The target is a lipoyl-binding domain-containing protein from Candidatus Thorarchaeota. Its binding site is built mainly from beta strands and the loops that adjoin them, and the binder is an 81-residue minibinder. Every statement about binding here is inferred from computed structures, and neither structures nor outcomes have been measured.

The target sequence is MEIEGFSFPTELYYHPDHTWAKLEGDRVRVGITPYAVQLAGEISVLTLRPIGKEVMIGGTIATLESNKWVGPLKCPVSGKIVESNLELEKNLGKLLEDSYGEGWISILEPIDLEEDLGQLIYGEVAVRDWMLLEMKGKGSA

The starting binder sequence is SSLPDRKVEPMDDPDDRELMKEGIRKRIRKGPVSLEEEAEISYLVYLQGIITEEDFDDILKEFPDKREKLREEFDRLKREQ

Folding the sequences together gives this model.
Amino acid sequence: MEIEGFSFPTELYYHPDHTWAKLEGDRVRVGITPYAVQLAGEISVLTLRPIGKEVMIGGTIATLESNKWVGPLKCPVSGKIVESNLELEKNLGKLLEDSYGEGWISILEPIDLEEDLGQLIYGEVAVRDWMLLEMKGKGSA
Amino acid sequence: SSLPDRKVEPMDDPDDRELMKEGIRKRIRKGPVSLEEEAEISYLVYLQGIITEEDFDDILKEFPDKREKLREEFDRLKREQ
């Protein structure tokens, strides 16, 4: 679906801090919403947590550095990192150009998937309500 | 203002420290911004308590051709606080 010109696929689970989770068999693909990427501005560095590390839901999966912001990207589900998108570090433009495809950041082997998914934003109504509130808070300022 | 406008979020996980140190290395290595701006980012990360000054010095040992300029700019920012 689209909200104010940004795409939010309805099959994804969203963390409130703008990471997304895509279920891919027994693994979870993680990335950043295009809305958050655009708010960050000119991104200069993405630093991915190494393969083999365990990260809990809400913990840091990566750090992002831009002209406006330096901070953590929050892990949407607890898991062990089994892949990191090293090609993305060579082409950070994919974070916006292909946010849900080549713009992925990490792939996880989940630890407590069913419980963690219950804490995420999922489905057309919930995602629309969440994003309209997010955009009002940021856009009205 | 003597400090950069950039917002640095608080991070209190020990693993965040290692991620930020690697981020600093990447910026110094790639050079997307001036050495002055690299020092400003590192100083803000230090002020947030994410890295120590020793962490920064250890990173600078890896870049001997940029070390003195980055150190000088970092120290300038400390004086201007």

An N-terminal loop of the binder, from Arg6 to Met11, runs along target residues Ser66 to Pro72, with backbone hydrogen bonds from binder Lys7 and Glu9. The binder's first helix lies across target Val45, Thr47 and Thr63, flanked by the charged target residues Arg49, Glu65 and Glu89. Each design alters the template, meaning the best binder so far, and is compared with it. All changes are in the binder.

The first design combines R6Q, D15H and L19I, which seem to hurt predicted binding badly. In the template, Arg6 hydrogen-bonds to the backbone of target Ser66 and lies along Asn67 to Val70. On the helix, Asp15 forms a salt bridge with target Arg49, and Leu19 rests against Arg49 and Thr63. The changes remove both charges and put a beta-branched residue in the helix, but no reliable complex emerges to show which matters.

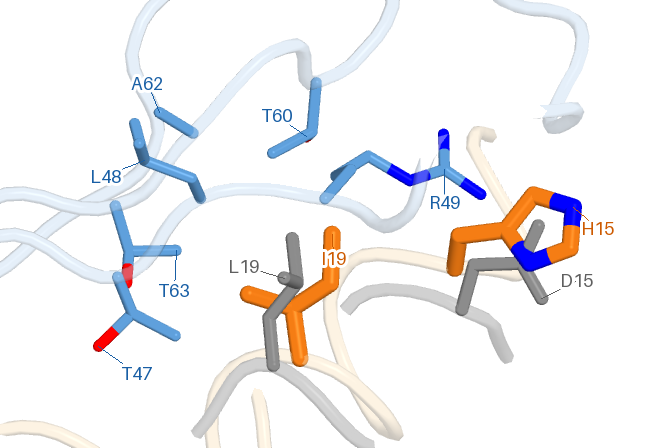
L19I and D15H near target Arg49 and Thr63, with old side chains in gray, new ones in orange and target residues in blue. Only one of the repeated predictions is pictured each time, with dashes for its possible hydrogen bonds; the text counts only contacts that most of the models share.

In the presence of K7E, M11Y and I24H, predicted binding appears greatly diminished. Lys7 bonds to target Lys68 and Val70 through its backbone, Met11 covers target Val70 to Pro72, and Ile24 only grazes target Glu65. A rigid tyrosine ring may fit poorly where flexible methionine lay, although the variant's placement is too uncertain to confirm this.

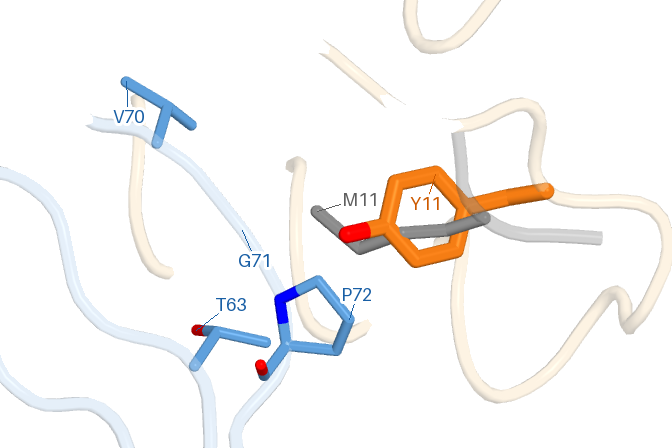
M11Y beside target Val70, Gly71 and Pro72.

K7Y alone is predicted to be neutral for binding. Tyr7 makes the same backbone hydrogen bonds to target Lys68 and Val70, as expected when pairing uses main-chain atoms. Binder Arg6 loses contact with target Trp69 and Val70 at no evident cost. The template stays as it is.

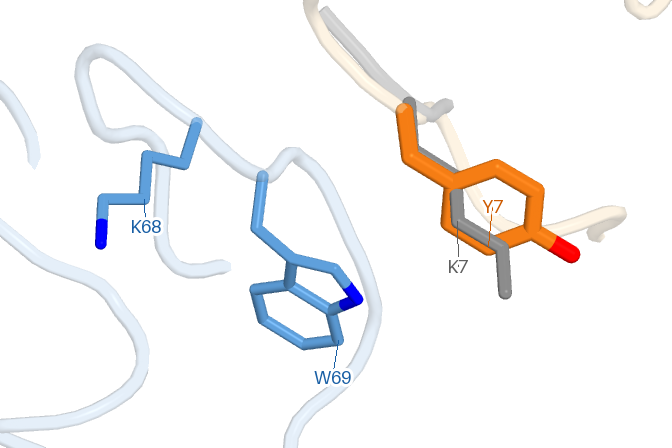
K7Y beside target Lys68 and Trp69.

For D16Q, L19V and R27K together, the predicted effect on binding is a large decrease. In the template's first helix, Asp16 pairs with target Arg49 and hydrogen-bonds to Thr60, while Arg27 lies on target Val45 and pairs with Glu65. Glutamine cannot form a salt bridge, and valine has less reach than Leu19. Either could contribute, but the model finds no dependable arrangement.

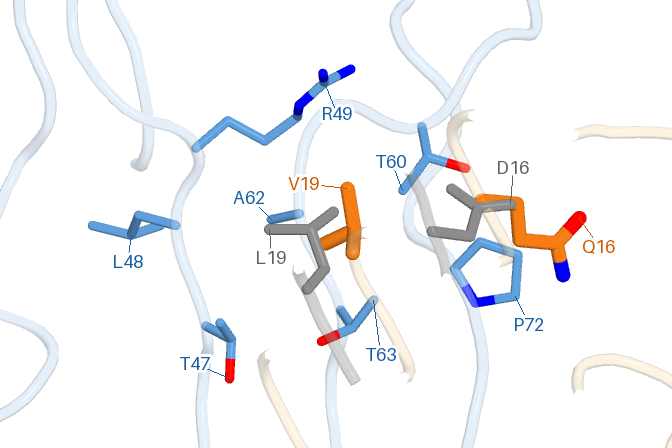
L19V and D16Q near target Arg49, Thr60 and Thr63.

Once E9S, D16H and G23K are made, the modelled interaction is severely undermined. Glu9 normally hydrogen-bonds to target Trp69 and extends over Gly71 and Pro72, a span too long for serine. Histidine removes the charge of Asp16, and lysine adds bulk where Gly23 skims target Val45, Thr47 and Glu65. With no credible pose, these remain possible causes only.

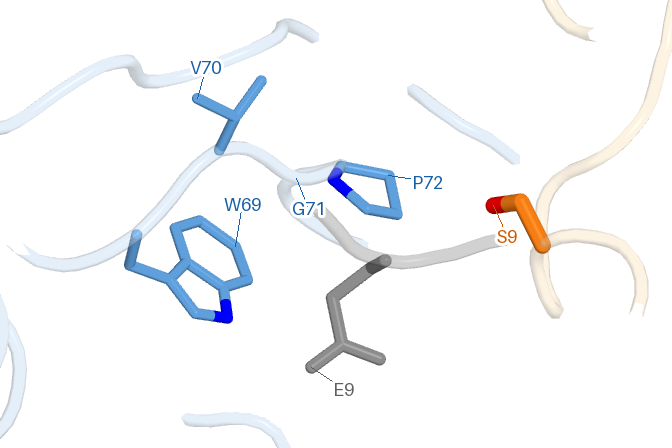
E9S near target Trp69 and Pro72, with the variant laid onto the template's pose.

D15R, L19M and R27Q, all within the first helix, are predicted to disfavor binding. Arg15 sets a positive charge beside target Arg49, replacing attraction with likely repulsion. Met19 spreads further than leucine, adding target Thr47, Thr60 and Ala62, and Gln27 trades the Glu65 salt bridge for a hydrogen bond to target Ser44. Binder Lys26 loses its bond to the target's Leu46 backbone. The like charges are a plausible culprit, and the broader packing does not rescue the design.

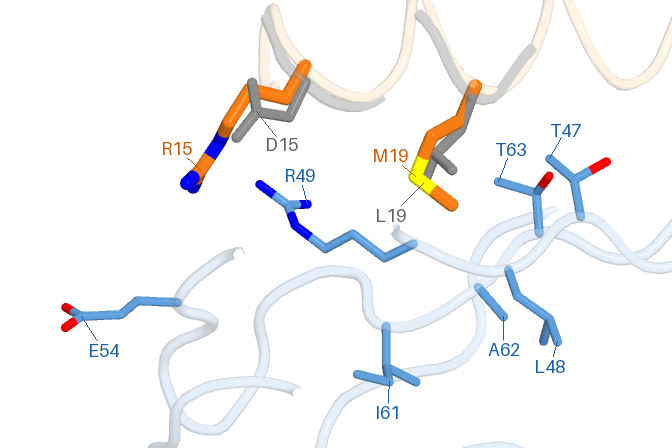
L19M and D15R near target Thr47, Arg49 and Thr63.

The combination of L19Y, E22T and R27S seems to hurt predicted binding. It puts a large ring in place of Leu19, shortens Glu22 where it meets target Thr47, and removes the arginine that reached target Val45 and Glu65. The complex is not modelled with confidence, so the new contacts are unknown.

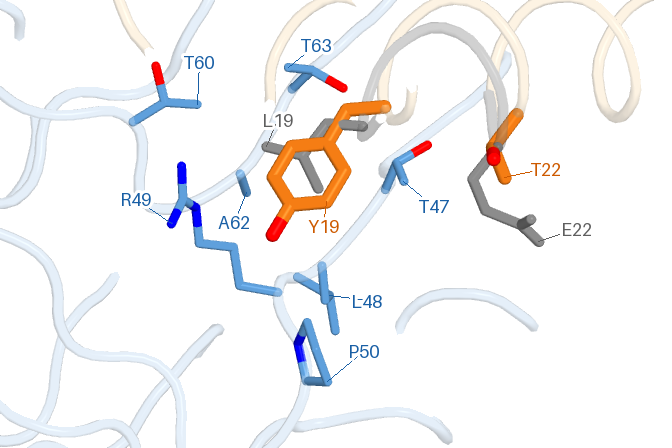
L19Y and E22T near target Thr47, Arg49 and Thr63.

With E9D, D15S and I41S present, computed binding appears diminished. Asp9 keeps its hydrogen bonds to target Trp69 and Val70 but no longer reaches Gly71 and Pro72. Ser15 offers target Arg49 a hydrogen bond instead of a salt bridge, and Ser41, in the second helix, loses isoleucine's faint contact with target Glu65. Each shorter side chain gives something up, so the loss may be shared.

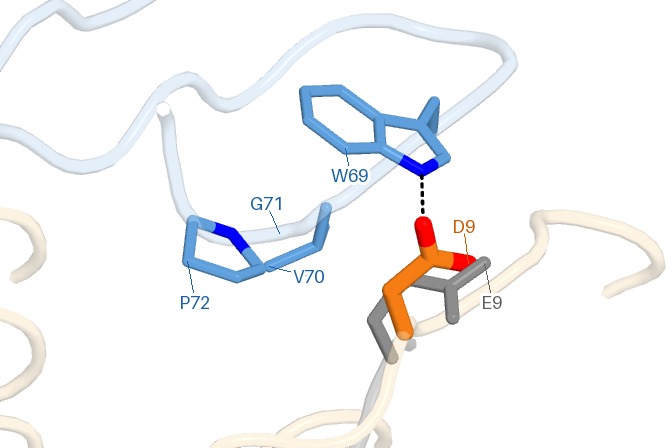
E9D beside target Trp69, Gly71 and Pro72.

R27S alone is predicted to be strongly favorable for binding. Arg27 packed against target Val45 and formed a salt bridge with Glu65, whereas serine scarcely reaches either. Binder Leu19 also loses contact with target Arg49, and binder Lys26 with the Leu46 backbone. These losses do not explain the gain. Perhaps the long arginine crowded the interface, or cost more to immobilize than its salt bridge repaid. The result suggests that L19Y or E22T was the liability in the earlier combination. This design becomes the template.

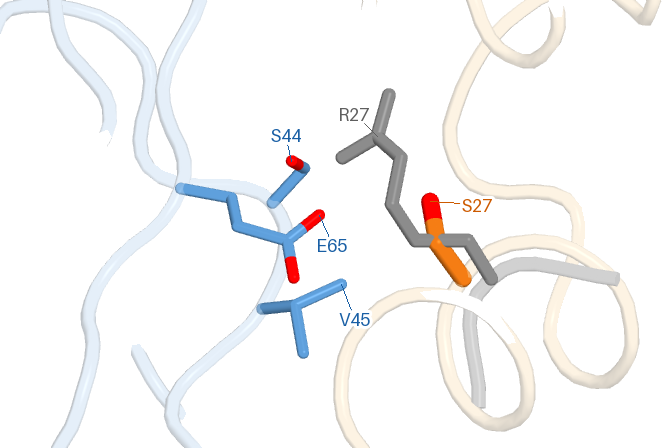
R27S near target Ser44, Val45 and Glu65.

For E22K, the predicted change in binding is essentially none. Lysine lies against target Thr47 as glutamate did, and binder Lys26 regains its hydrogen bond to the target's Leu46 backbone. The contact probably uses the methylene groups common to both side chains, leaving the charge unimportant. The change is not kept.

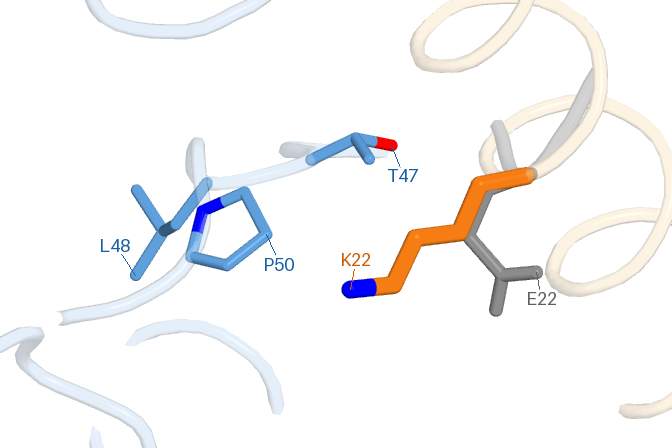
E22K beside target Thr47.

Once M20Q is made, the predicted interaction is greatly weakened. Met20, in the first helix, covers target Thr63 and Val70. Glutamine gives up both contacts and hydrogen-bonds to target Glu65 instead. The two side chains are similar in length, so this single change points to a need for nonpolar packing that a new hydrogen bond cannot replace.

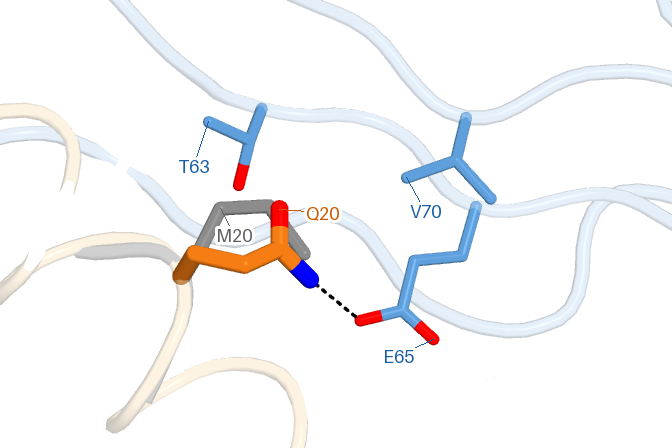
M20Q among target Thr63, Glu65 and Val70.

E9R, within the binding loop, disfavors binding in the model. Arginine keeps the backbone pairing with target Val70 and still touches Trp69 and Gly71, but loses the Trp69 hydrogen bond and the Pro72 contact. Glutamate can accept a bond from the tryptophan ring NH, which arginine's side chain cannot. Elsewhere, binder Val8 leaves target Val70, Asp16 loses its bridge to target Arg49, and binder Lys30 loses a bond to the target's Glu89 backbone.

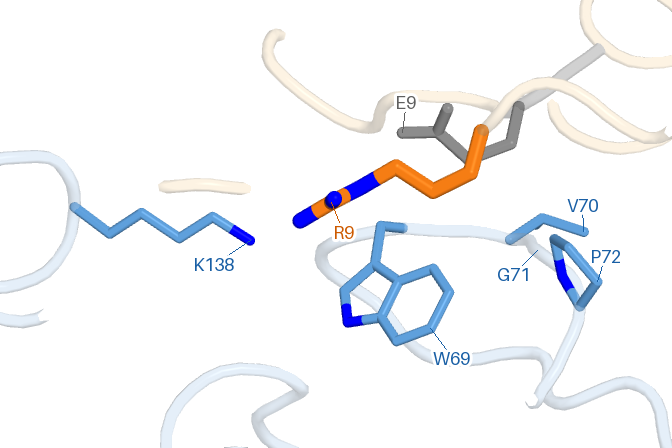
E9R near target Trp69, Pro72 and Lys138.

Together, K7Y, D15E and Q48K seem to help predicted binding. Tyr7 retains the backbone pairing. Glu15 rests against target Arg49, although neither it nor Asp16 now forms a salt bridge there. Binder Leu19 gains contact with Arg49 while leaving target Thr47 and Ala62, and binder Lys48, in the second helix, has no lasting target contact. The contacts offer no clear explanation, and K7Y was neutral alone on an earlier template. All three changes are carried forward.

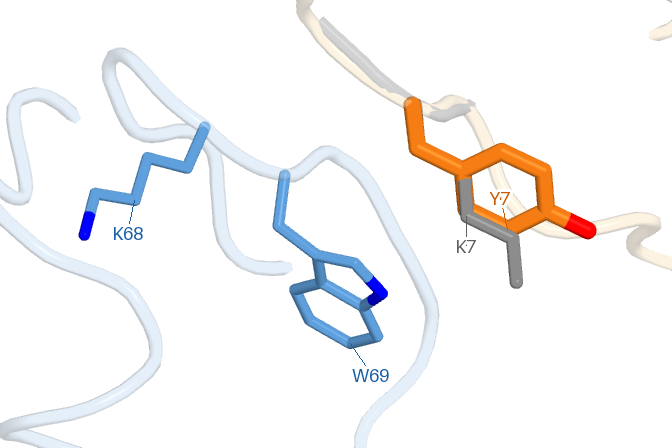
K7Y next to target Lys68 and Trp69.

In the presence of Y7K, E15D and S42H, modelled binding appears diminished. Lys7 keeps the backbone bonds, Asp15 restores its salt bridge to target Arg49, and position 42 in the second helix stays off the target. Two of these changes reverse the previous step, which hints that Tyr7 or Glu15 is useful, but His42 could equally be responsible. A restored salt bridge evidently does not guarantee a better prediction.

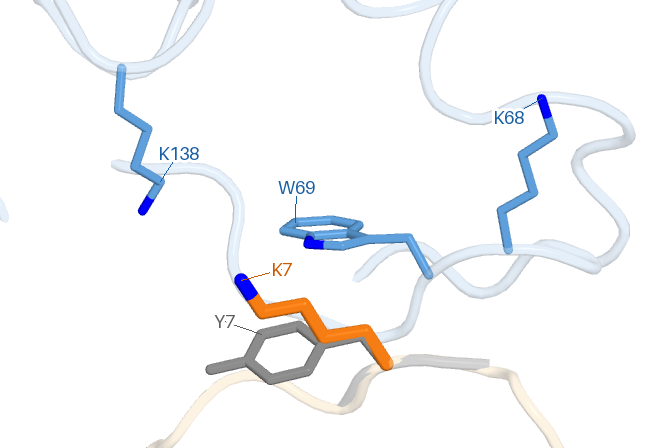
Y7K near target Lys68, Trp69 and Lys138.

R6D, E9M and D16E are predicted to be highly unfavorable for binding. Aspartate lacks the reach of Arg6 along target Ser66 to Val70, methionine is a poor substitute for Glu9 as a hydrogen-bond partner of target Trp69, and glutamate lengthens the residue that bonds to target Thr60. No trustworthy pose is available to separate these effects.

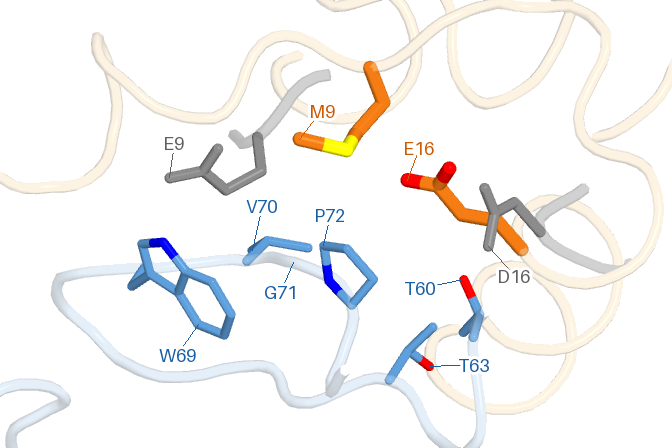
E9M and D16E near target Trp69 and Thr60, with the variant laid onto the template's pose.

For E22K, V33I and S42L, the predicted effect on binding is an increase. Lys22 keeps the contact with target Thr47, Ile33 in the loop after the first helix just brushes target Ser44, and Leu42 makes no stable target contact. Both Glu15 and Asp16 now form salt bridges with target Arg49, and Leu19 regains Thr47, while binder Met11 leaves target Val70 and Lys26 leaves target Val45. Since E22K was neutral earlier, the other changes may help by subtly settling the binder, though neither is tested alone. All three enter the template.

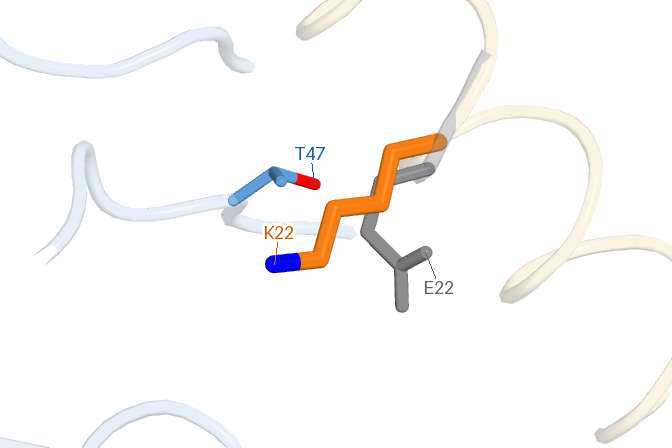
E22K next to target Thr47.

Once D16M, L19V and G23L are made, the computed interaction is sharply undermined. Methionine cannot reproduce the polar bonds of Asp16 to target Arg49 and Thr60. Valine shrinks the residue spanning target Thr47, Arg49, Ala62 and Thr63, and leucine adds bulk where Gly23 lies close to the target. The pose is again unreliable, so these explanations are tentative.

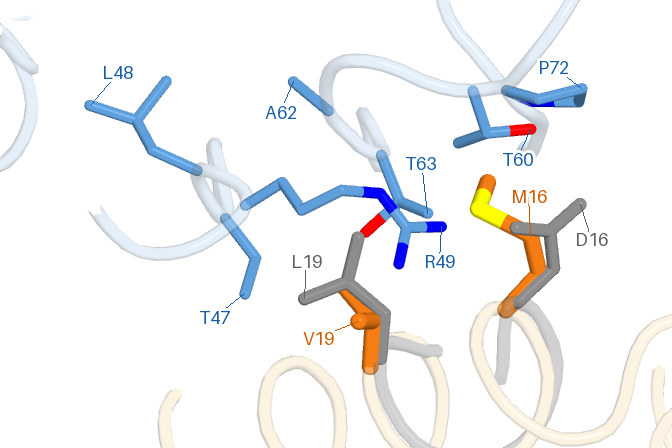
D16M and L19V near target Arg49, Thr60 and Thr63, with the variant laid onto the template's pose.

R6K, Y7R and K22E, within the binding region, strongly disfavor predicted binding. Lys6 hydrogen-bonds to the backbone of target Ser66 and Asn67 but no longer packs against Asn67 or Trp69. Arg7 keeps the backbone pairing and touches Trp69, Glu22 still meets target Thr47, and binder Met11 loses target Pro72. Position 22 tolerated either charge earlier, so the loop changes are the likelier cause, although the modest contact differences do not account for so large a drop.

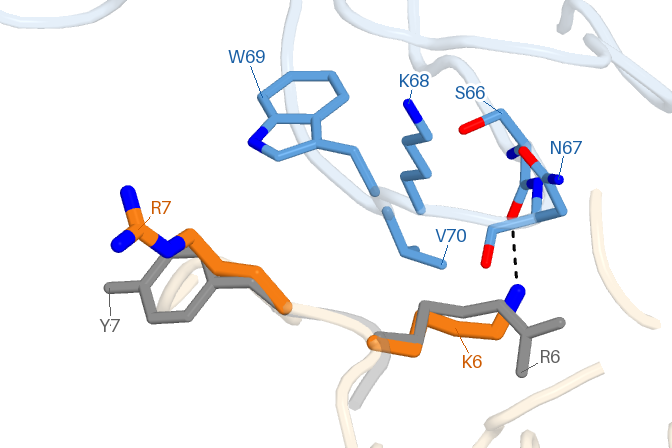
R6K and Y7R along target Ser66 to Val70.

The best design overall carries K7Y, D15E, E22K, R27S, V33I, S42L and Q48K. It is predicted to bind far better than the starting binder, and its interface is modelled with confidence.

Its sequence is SSLPDRYVEPMDDPEDRELMKKGIRKSIRKGPISLEEEAEILYLVYLKGIITEEDFDDILKEFPDKREKLREEFDRLKREQ

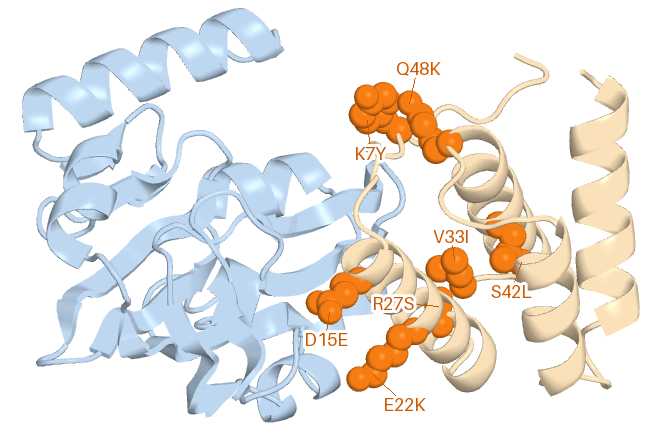
The final complex, with the target in pale blue, the binder in pale orange and side chains that differ from the start as orange spheres.

The predictions favor a binder whose loop pairs its backbone with target Lys68 and Val70. Position 7 accepts lysine or tyrosine, while Glu9 supplies an acceptor for target Trp69 and the length to reach Pro72. Arg6 and Met11 appear worth keeping, although they are only ever replaced alongside other residues.

On the first helix, the clearest preferences are nonpolar Met20 over target Thr63 and Val70, and a small serine rather than arginine at position 27. The best model also has acidic residues at 15 and 16 facing target Arg49, Leu19 over target Thr47 to Thr63, and Lys26 bonded to target Leu46 and Glu89. Position 22 takes either glutamate or lysine. The predictions argue against glutamine at 20 and arginine at 9 and, on the weaker evidence of combined changes, against a positive charge at 15, replacement of Asp16 or Leu19, and bulk at Gly23.